# Substitutions in an antibody Fv against a GIY-YIG nuclease family protein

The target, a GIY-YIG nuclease family protein from Bacillota: MKFYRYLYVGDTVRNPGRVKWKLKHHAGVQVYVITLAPSPDQLEIFHSAYLKQKFYRYHPPIVVGIAASHNEAVEIVIKMTQECLKTLGNCDLKEFLKRKANKR

The starting Fv: VH: EVQLVQSGAEVKKPGESLKISCKGSGYTFTDEPIGWVRQMPGKGLEWMGIIFPEYNDIRYSPSFQGQVTISADKSITTAYLQWSSLKASDTAMYYCARDDLGPGVRLEHWGQGTLVTVSS VL: DIVMTQTPLSSPVTLGQPASISCRSSQSLQEDFAEVELYWLQQRPGQPPRLLIYEASNLASGVPDRFSGSGAGTDFTLKISRVEAEDVGVYYCMQDYDEYYTFGGGTKVEIK

The predicted pose of the binder on its target:
Amino acid sequence: MKFYRYLYVGDTVRNPGRVKWKLKHHAGVQVYVITLAPSPDQLEIFHSAYLKQKFYRYHPPIVVGIAASHNEAVEIVIKMTQECLKTLGNCDLKEFLKRKANKR
Amino acid sequence: EVQLVQSGAEVKKPGESLKISCKGSGYTFTDEPIGWVRQMPGKGLEWMGIIFPEYNDIRYSPSFQGQVTISADKSITTAYLQWSSLKASDTAMYYCARDDLGPGVRLEHWGQGTLVTVSS
Amino acid sequence: DIVMTQTPLSSPVTLGQPASISCRSSQSLQEDFAEVELYWLQQRPGQPPRLLIYEASNLASGVPDRFSGSGAGTDFTLKISRVEAEDVGVYYCMQDYDEYYTFGGGTKVEIK
Repeated sequence: MKFYRYLYVGDTVRNPGRVKWKLKHHAGVQVYVITLAPSPDQLEIFHSAYLKQKFYRYHPPIVVGIAASHNEAVEIVIKMTQECLKTLGNCDLKEFLKRKANKR
Repeated sequence: EVQLVQSGAEVKKPGESLKISCKGSGYTFTDEPIGWVRQMPGKGLEWMGIIFPEYNDIRYSPSFQGQVTISADKSITTAYLQWSSLKASDTAMYYCARDDLGPGVRLEHWGQGTLVTVSS
Repeated sequence: DIVMTQTPLSSPVTLGQPASISCRSSQSLQEDFAEVELYWLQQRPGQPPRLLIYEASNLASGVPDRFSGSGAGTDFTLKISRVEAEDVGVYYCMQDYDEYYTFGGGTKVEIK
């Protein structure tokens, strides 16, 4: 499991470093993750418990955001979308995140 | 003002037990993991393992799994590295380090080291 | 396990001259989107290690700007623009890309 260079963290997430450590080491933590989806234009939001599924063991995701609730995860995606519109003039979130990660 | 203060140097014989300590201060001890690093005489650094003290979440390097015990006592903000039966090959300098898992910084705070000498 | 290979093993340098230290990983430490999980540590004689560079290129707090880090993928470099007497010591790269930290073998910087 890998984390986005400029990870989005929900305001109600306590101890983001601890959450990252537990996610990376499969130590069990209850949060919602926002990940890069396989499809070109999508992010996915799901509970960290789903990372135990066989698919994610074989295809570990890149986590771009963490949130304490599903609603907070949605708010993060809305924020990303607003930033994407301001920066690129479109809603291509994967392209926005890629360009942001590659800037120095 | 984060400080990690390690216990003093040890001279031991093979087969003896040993527990060395790393006391953290200047931060909330349960918020950040403590890692242990070995440096054999004249050699490089080796990561041994890490503990998150809140729930005793411990992860060992494969090379050290079953060879040492990492633990913590959060009531006195102290992490430990322990051997049940020392070998001469355990002669080394041992460092603890706080792994600040926040964005952008890792392993910024280190203890002063504990020299362990194991000889007949 | 990700193997980290450092070159040279020893770098004797004249005071005021540059030094360059290479670190190569057995697999890429960089994916599109992801954090670059490569670190540089300095160990002065008789002292504990000290963080110099995090995420390949960012200076840690209190590190002079004569130090710089660069690189991507499998190949990373630490440079000292002008070596000073206080820069004598052993330099280690470290990866945190996989489940376990691994260090390079170290590069000793010393004054000729």

The site has two parts. A target helix carrying Arg18, Trp21, Lys22, Lys24 and His25 mostly faces the Fv's heavy chain (VH). The light chain (VL) meets the target's loop from Lys2 to Arg5 and a neighbouring patch around Leu36, Ile62, Leu97 and Lys98.

Below, binder residues are marked VH or VL, and unmarked residues belong to the target. Numbering runs sequentially along each chain rather than following an antibody scheme. None of these designs has been made or assayed, so every structure and binding effect is a prediction. The starting Fv is the current lead until a design beats it.

1. Would ordering VH F52E with VH D57S give me a better binder than I have now? No, a worse one is predicted. In CDR-H2, VH Phe52 lies against Arg18 and Trp21, and VH Asp57 also touches Trp21. The new design cannot be placed reliably on the target, so its contacts are unknown. Less nonpolar cover for the tryptophan is a possible cause, but neither substitution can be blamed alone.

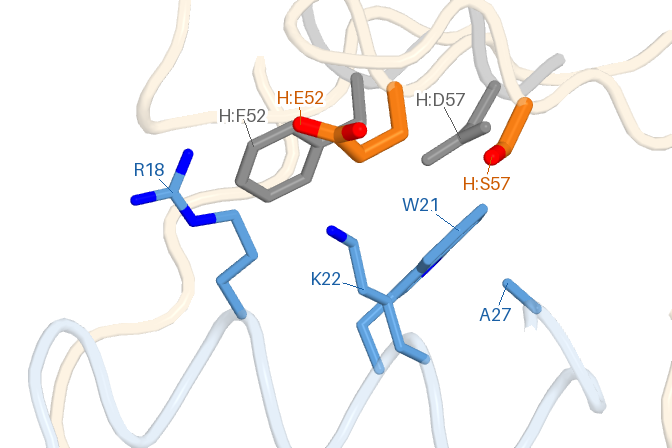
VH F52E and VH D57S, with old side chains in gray, new ones in orange, and target Arg18, Trp21, Lys22 and Ala27 in blue. Each close-up shows one of several predicted models, with close polar atoms joined by dashes; the discussion ignores those that don't recur across predictions.

2. Does VH D31E with VH D57E undermine what the current lead does well? No, it is predicted to keep pace, and the lead stays. VH Asp31 in CDR-H1 hydrogen-bonds to Asn15, whereas glutamate only brushes Asn15 and Arg18. VH Glu57 trades the aspartate's packing against Trp21 for glancing contacts with Trp21, Lys22, Ala27 and Gly28. Both substitutions keep a negative charge beside a basic helix, which may be why little changes.

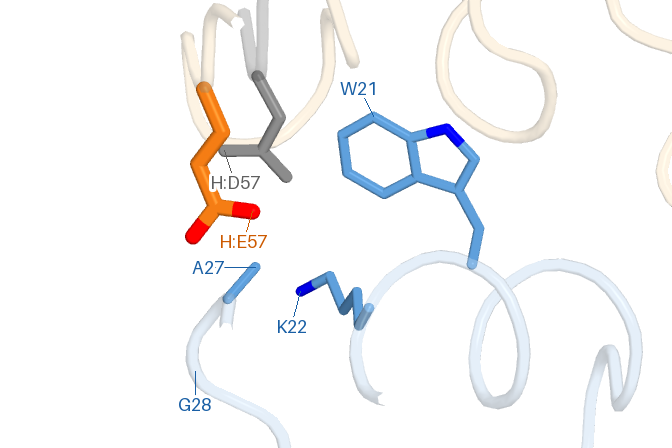
VH D57E with target Trp21, Lys22, Ala27 and Gly28.

3. Assume VH D57W and VL E35Q are introduced. Is binding predicted to drop? Yes, it is. VH Asp57 sits against Trp21, while VL Glu35 in CDR-L1 touches Phe3, hydrogen-bonds to it backbone to backbone, and forms a salt bridge with Lys20. No dependable model shows the replacements. Removing two acids from a basic site could hurt, as could tryptophan's bulk.

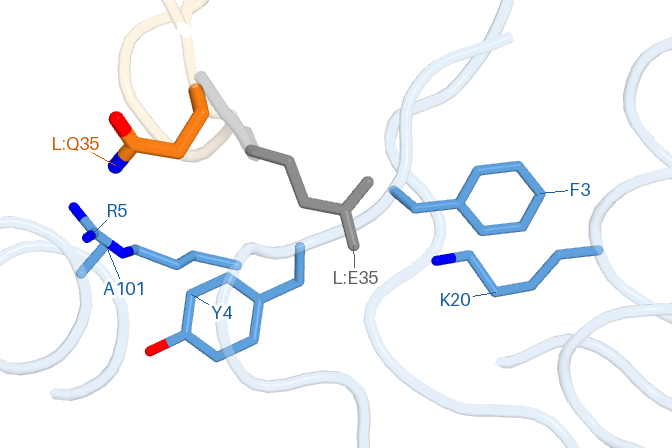
VL E35Q with target Phe3, Tyr4, Arg5 and Lys20.

4. What happens to affinity when VH F52N is introduced alone? Predicted affinity falls. A small polar amide replaces the ring that rests on Arg18 and Trp21. Where the asparagine would sit is uncertain, but the loss belongs to this position, and it suggests that nonpolar contact is useful here.

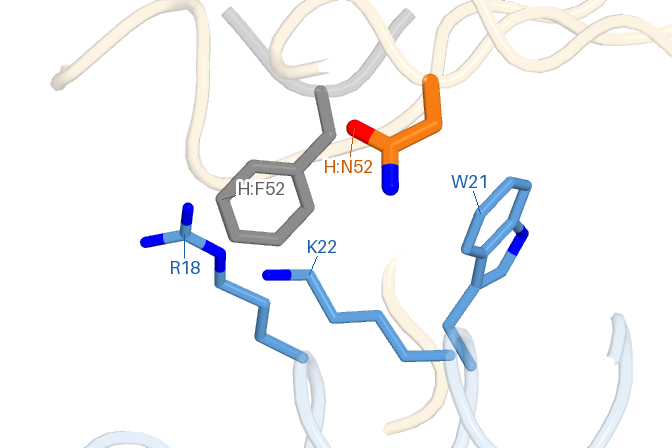
VH F52N with target Arg18, Trp21 and Lys22.

5. Compare the design carrying VH R59N and VH L101D with the current lead: which is expected to bind more tightly? The lead is. VH Arg59 in CDR-H2 leans on His25 and hydrogen-bonds to its backbone, and VH Leu101 in CDR-H3 covers Gly17 and Trp21. The new complex is too uncertain to read. Burying aspartate against an aromatic ring would probably be costly, though either substitution may contribute.

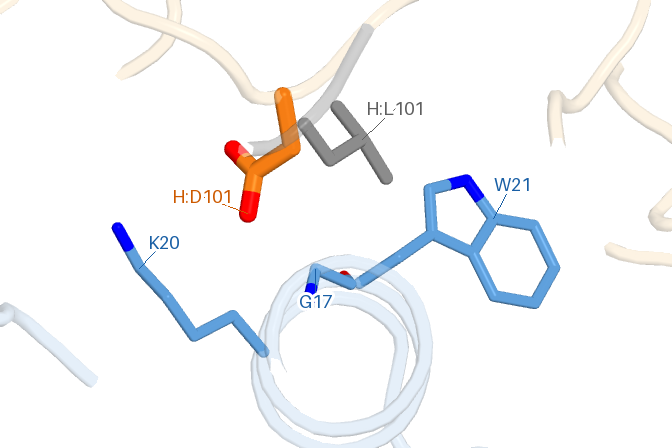
VH L101D with target Gly17, Lys20 and Trp21.

6. Up, down or flat: how does VH F52E with VL F33L affect predicted binding? Flat, so the lead is kept. VH Phe52 covers Arg18 and Trp21. VL Phe33 in CDR-L1 nestles among Tyr4, Leu36, Ile62, Leu97 and Lys98, and its backbone hydrogen-bonds to that of Arg5. Leucine preserves that nonpolar character, but the tie is surprising, since VH F52E is also part of the weaker design 1. With no trustworthy structure, the result remains unexplained.

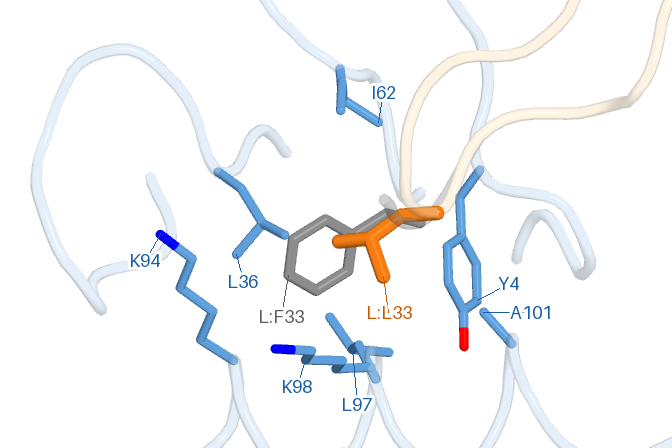
VL F33L with target Tyr4, Leu36, Ile62, Leu97 and Lys98.

7. Would ordering VH G102V with VL D98E get me a better binder? No, the prediction is for a worse one. VH Gly102 in CDR-H3 only grazes Gly17, and VL Asp98 in CDR-L3 only grazes Lys2 and Lys24. These light contacts do not account for the loss, and the new arrangement is unresolved. CDR-H3 may need glycine's small size or backbone freedom.

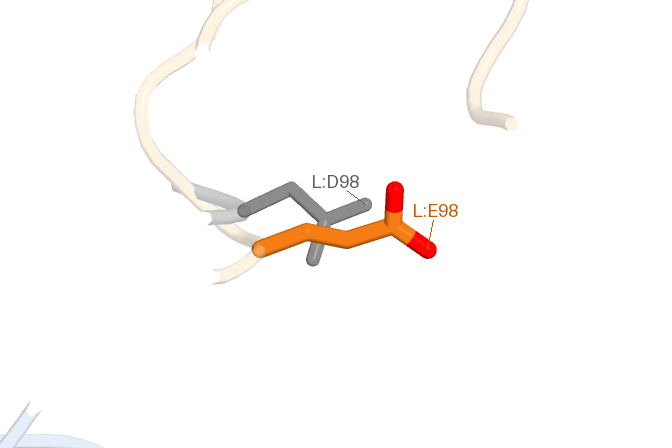
VL D98E, with no target residue near enough to draw.

8. Does VH D99E with VL E35P undermine the current lead's strengths? No, it builds on them with a large predicted gain and becomes the lead. VH Asp99 in CDR-H3 has no lasting target contact, but glutamate, one carbon longer, hydrogen-bonds to Trp21. VL Pro35 gives up the glutamate's Phe3 contacts and Lys20 salt bridge and rests against Arg5. Proline cannot donate a backbone hydrogen bond, yet its rigidity may hold CDR-L1 in a useful shape: VL Glu31 now meets Lys2, and VL Asp32 packs and forms a salt bridge with Lys98. A close approach between the positive charges of VH Arg106 and Lys24 also disappears. The credit belongs to the pair.

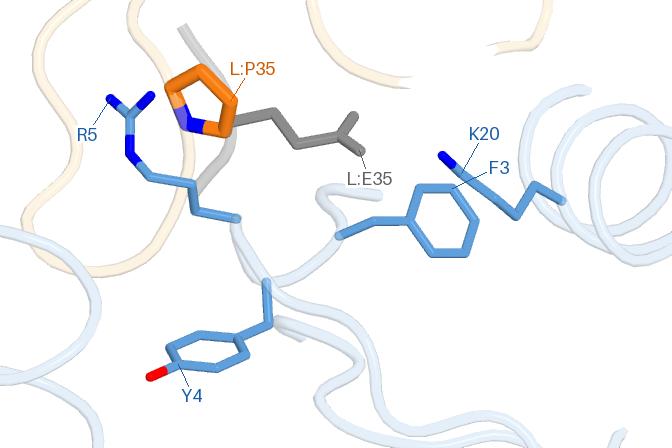
VL E35P with target Phe3, Tyr4, Arg5 and Lys20.

9. Suppose VL E37Y is introduced. Is binding predicted to drop? No, it is predicted to stay level, and the substitution is not kept. VL Glu37 in CDR-L1 hardly reaches Lys2, whereas tyrosine lies against it. Meanwhile VL Asp32 stops packing against Lys98, and VL Glu55 loses a salt bridge with Arg5. The gain and losses may cancel.

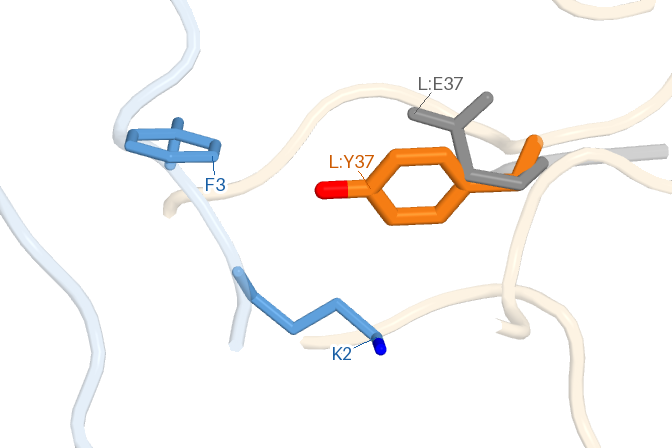
VL E37Y with target Lys2 and Phe3.

10. What happens to affinity with VH E108D? Computed affinity holds steady, leaving the lead unchanged. Neither acid at this CDR-H3 position makes sustained contact with the target. VH Arg106 moves back near Lys24, apparently at little cost.

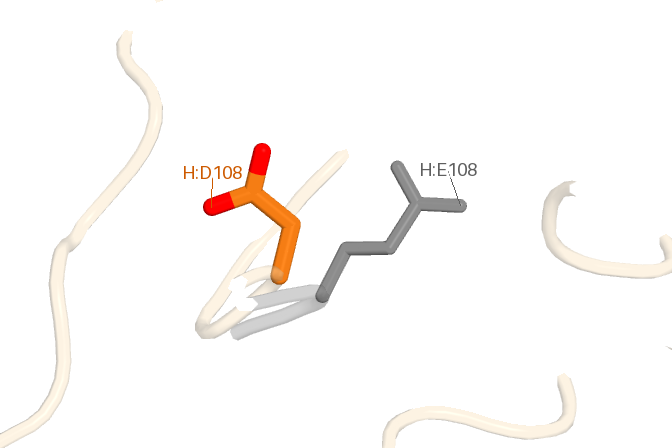
VH E108D, with no target residue near enough to draw.

11. Compare the VH F52L design with the current lead: which is modelled to bind more tightly? The VH F52L design, which takes over as lead. Leucine keeps the phenylalanine's contacts with Arg18 and Trp21 and adds Lys22. Around it, VH Glu54 gains a salt bridge with Lys22, VH Asp57 meets Ala27, and VH Leu101 reaches Arg18. A smaller side chain that is still nonpolar may let the loops settle closer to the helix. The loss with asparagine suggests that shrinking alone is not enough.

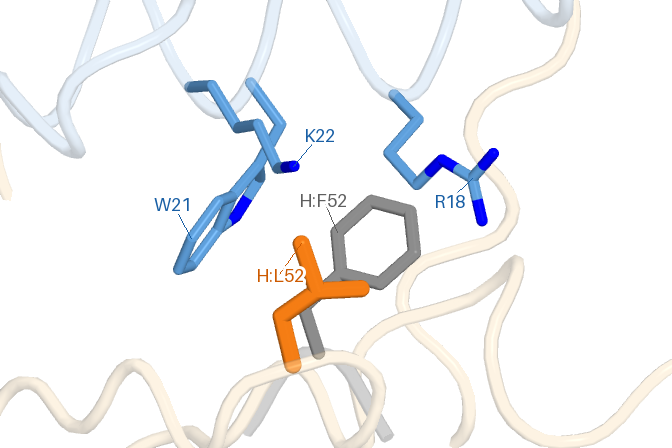
VH F52L with target Arg18, Trp21 and Lys22.

12. Up, down or flat: where does VL F33R with VL Y97F send predicted binding? Far down. VL Phe33 occupies the largely nonpolar patch around Tyr4, Leu36 and Ile62. VL Tyr97 in CDR-L3 lies against Lys2 and makes a backbone hydrogen bond with it. No reliable placement emerges for the new design. Arginine is the likelier culprit, since it brings positive charge to a greasy patch flanked by Arg5 and Lys98, while VL Y97F only removes a hydroxyl. The pair cannot prove this.

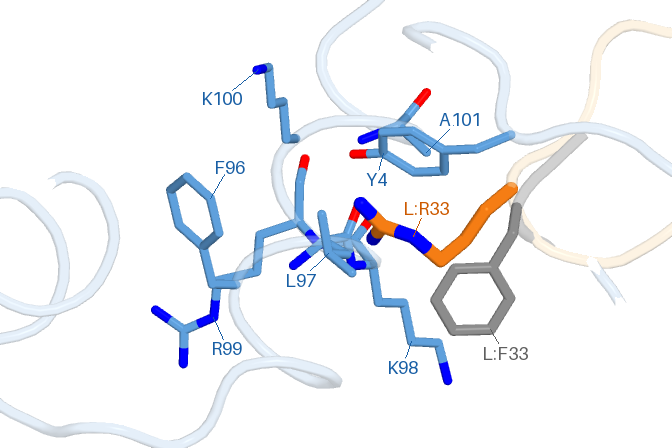
VL F33R, overlaid on the earlier design's pose, with target Tyr4, Leu97, Lys98 and Ala101.

13. Would I get a better binder by ordering VH Y55A with VH R59T? Yes, a better one is predicted, and it becomes the lead. Tyrosine and alanine at VH position 55 in CDR-H2 both merely skim Lys22. VH Thr59 still touches His25, and a hydrogen bond to that histidine replaces the arginine's bond to its backbone. VH Asp57 gains a salt bridge with Lys22, VL Glu99 settles against Lys24, and VH Arg106 shifts from near Lys20 to near Lys24. Shedding bulk and a positive charge plausibly suits this basic helix, though the two effects cannot be separated.

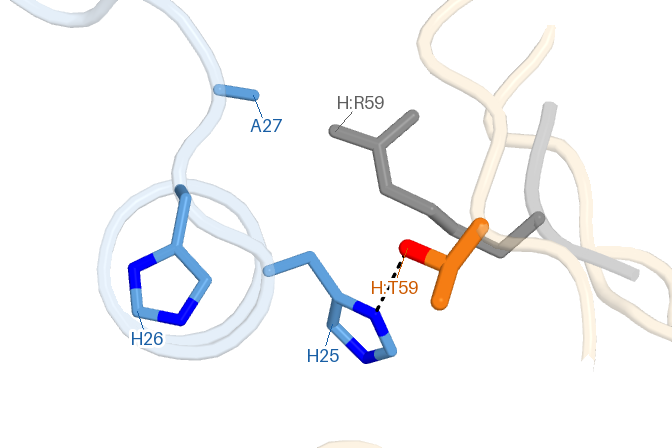
VH R59T with target His25, His26 and Ala27.

14. Does VH E54F with VH E99R undermine what the current lead does well? Yes, the predicted loss is large. VH Phe54 keeps the glutamate's contact with Arg18 but cannot form its salt bridge with Lys22. VH Glu99 only brushes Trp21 in the current lead; arginine presses against that ring but brings its charge close to Lys24. VL Glu99 loses its packing against Lys24, and VH Arg106 moves away from that lysine. Replacing two acids, one with a base, probably spoils the charge match.

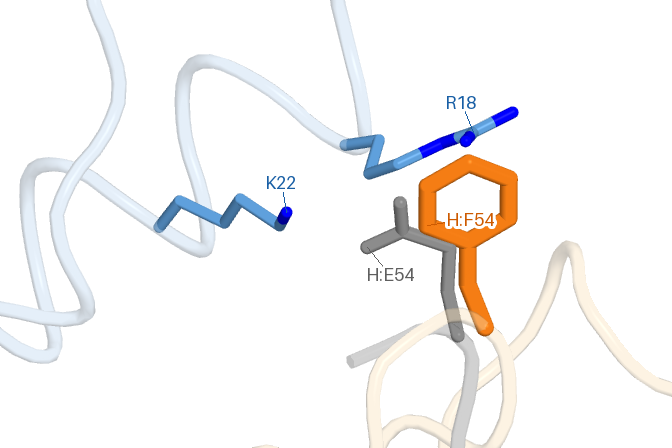
VH E54F with target Arg18 and Lys22.

15. Assume VL F33V and VL Y97L are introduced. Is binding predicted to drop? No, it is expected to stay level, so the lead stands. VL Val33 retains Tyr4, Ile62, Lys98 and the backbone bond with Arg5, losing Leu36 and Leu97 but gaining Ala101. VL Leu97 still touches Lys2, without the hydrogen bond, and VL Glu99 no longer packs against Lys24. Neither substituted position appears to require an aromatic ring.

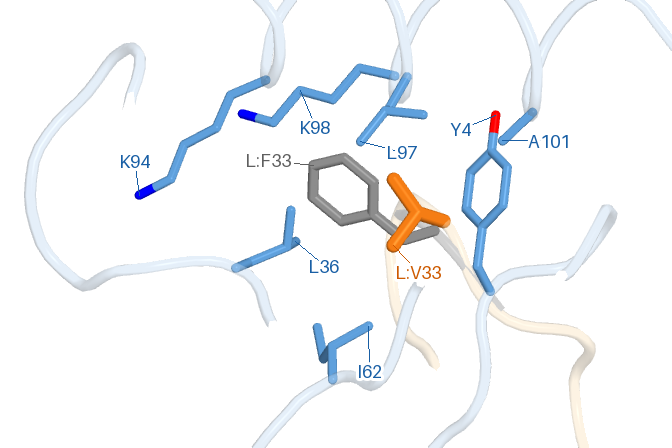
VL F33V with target Tyr4, Leu36, Ile62, Leu97, Lys98 and Ala101.

Design 13 is the best overall and is predicted to bind far better than the starting Fv. It carries VH F52L, VH Y55A, VH R59T, VH D99E and VL E35P.

Its sequence: VH: EVQLVQSGAEVKKPGESLKISCKGSGYTFTDEPIGWVRQMPGKGLEWMGIILPEANDITYSPSFQGQVTISADKSITTAYLQWSSLKASDTAMYYCAREDLGPGVRLEHWGQGTLVTVSS VL: DIVMTQTPLSSPVTLGQPASISCRSSQSLQEDFAPVELYWLQQRPGQPPRLLIYEASNLASGVPDRFSGSGAGTDFTLKISRVEAEDVGVYYCMQDYDEYYTFGGGTKVEIK

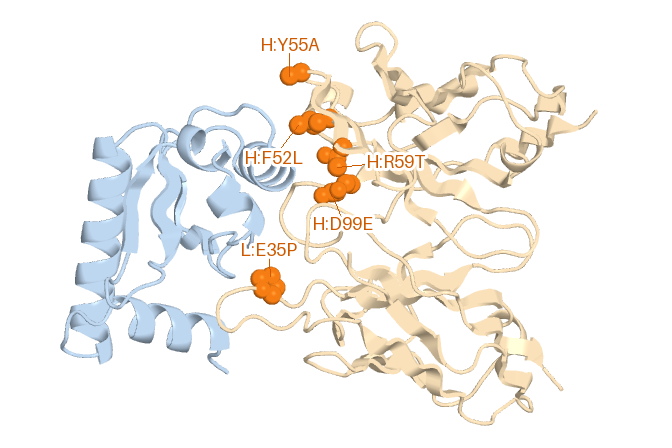
The whole final complex, with the target in pale blue, the binder in pale orange, and side chains that differ from the start as orange spheres.

Against this target, the predictions favor two nonpolar contact areas ringed by acids. At the helix, VH Pro33, VH Ile50, VH Leu52 and VH Leu101 surround Trp21, with leucine the best residue tried at VH position 52. At the patch around Tyr4 and Ile62, VL position 33 suits a nonpolar side chain, with phenylalanine retained and valine tolerated in a paired change.

The acids answer the target's positive charges: VH Asp31 pairs with Arg18, VH Glu54 and VH Asp57 with Lys22, VL Asp96 with Lys24, VL Asp32 with Lys98, and VL Glu55 with Arg5. The predictions also favor VH Glu99 together with a rigid VL Pro35, and the small, neutral VH Ala55 together with VH Thr59.

They argue against asparagine at VH position 52. On the less direct evidence of paired substitutions, they also discourage putting charge at VL position 33 or VH position 101, and trading acids near the helix for aromatic or basic residues.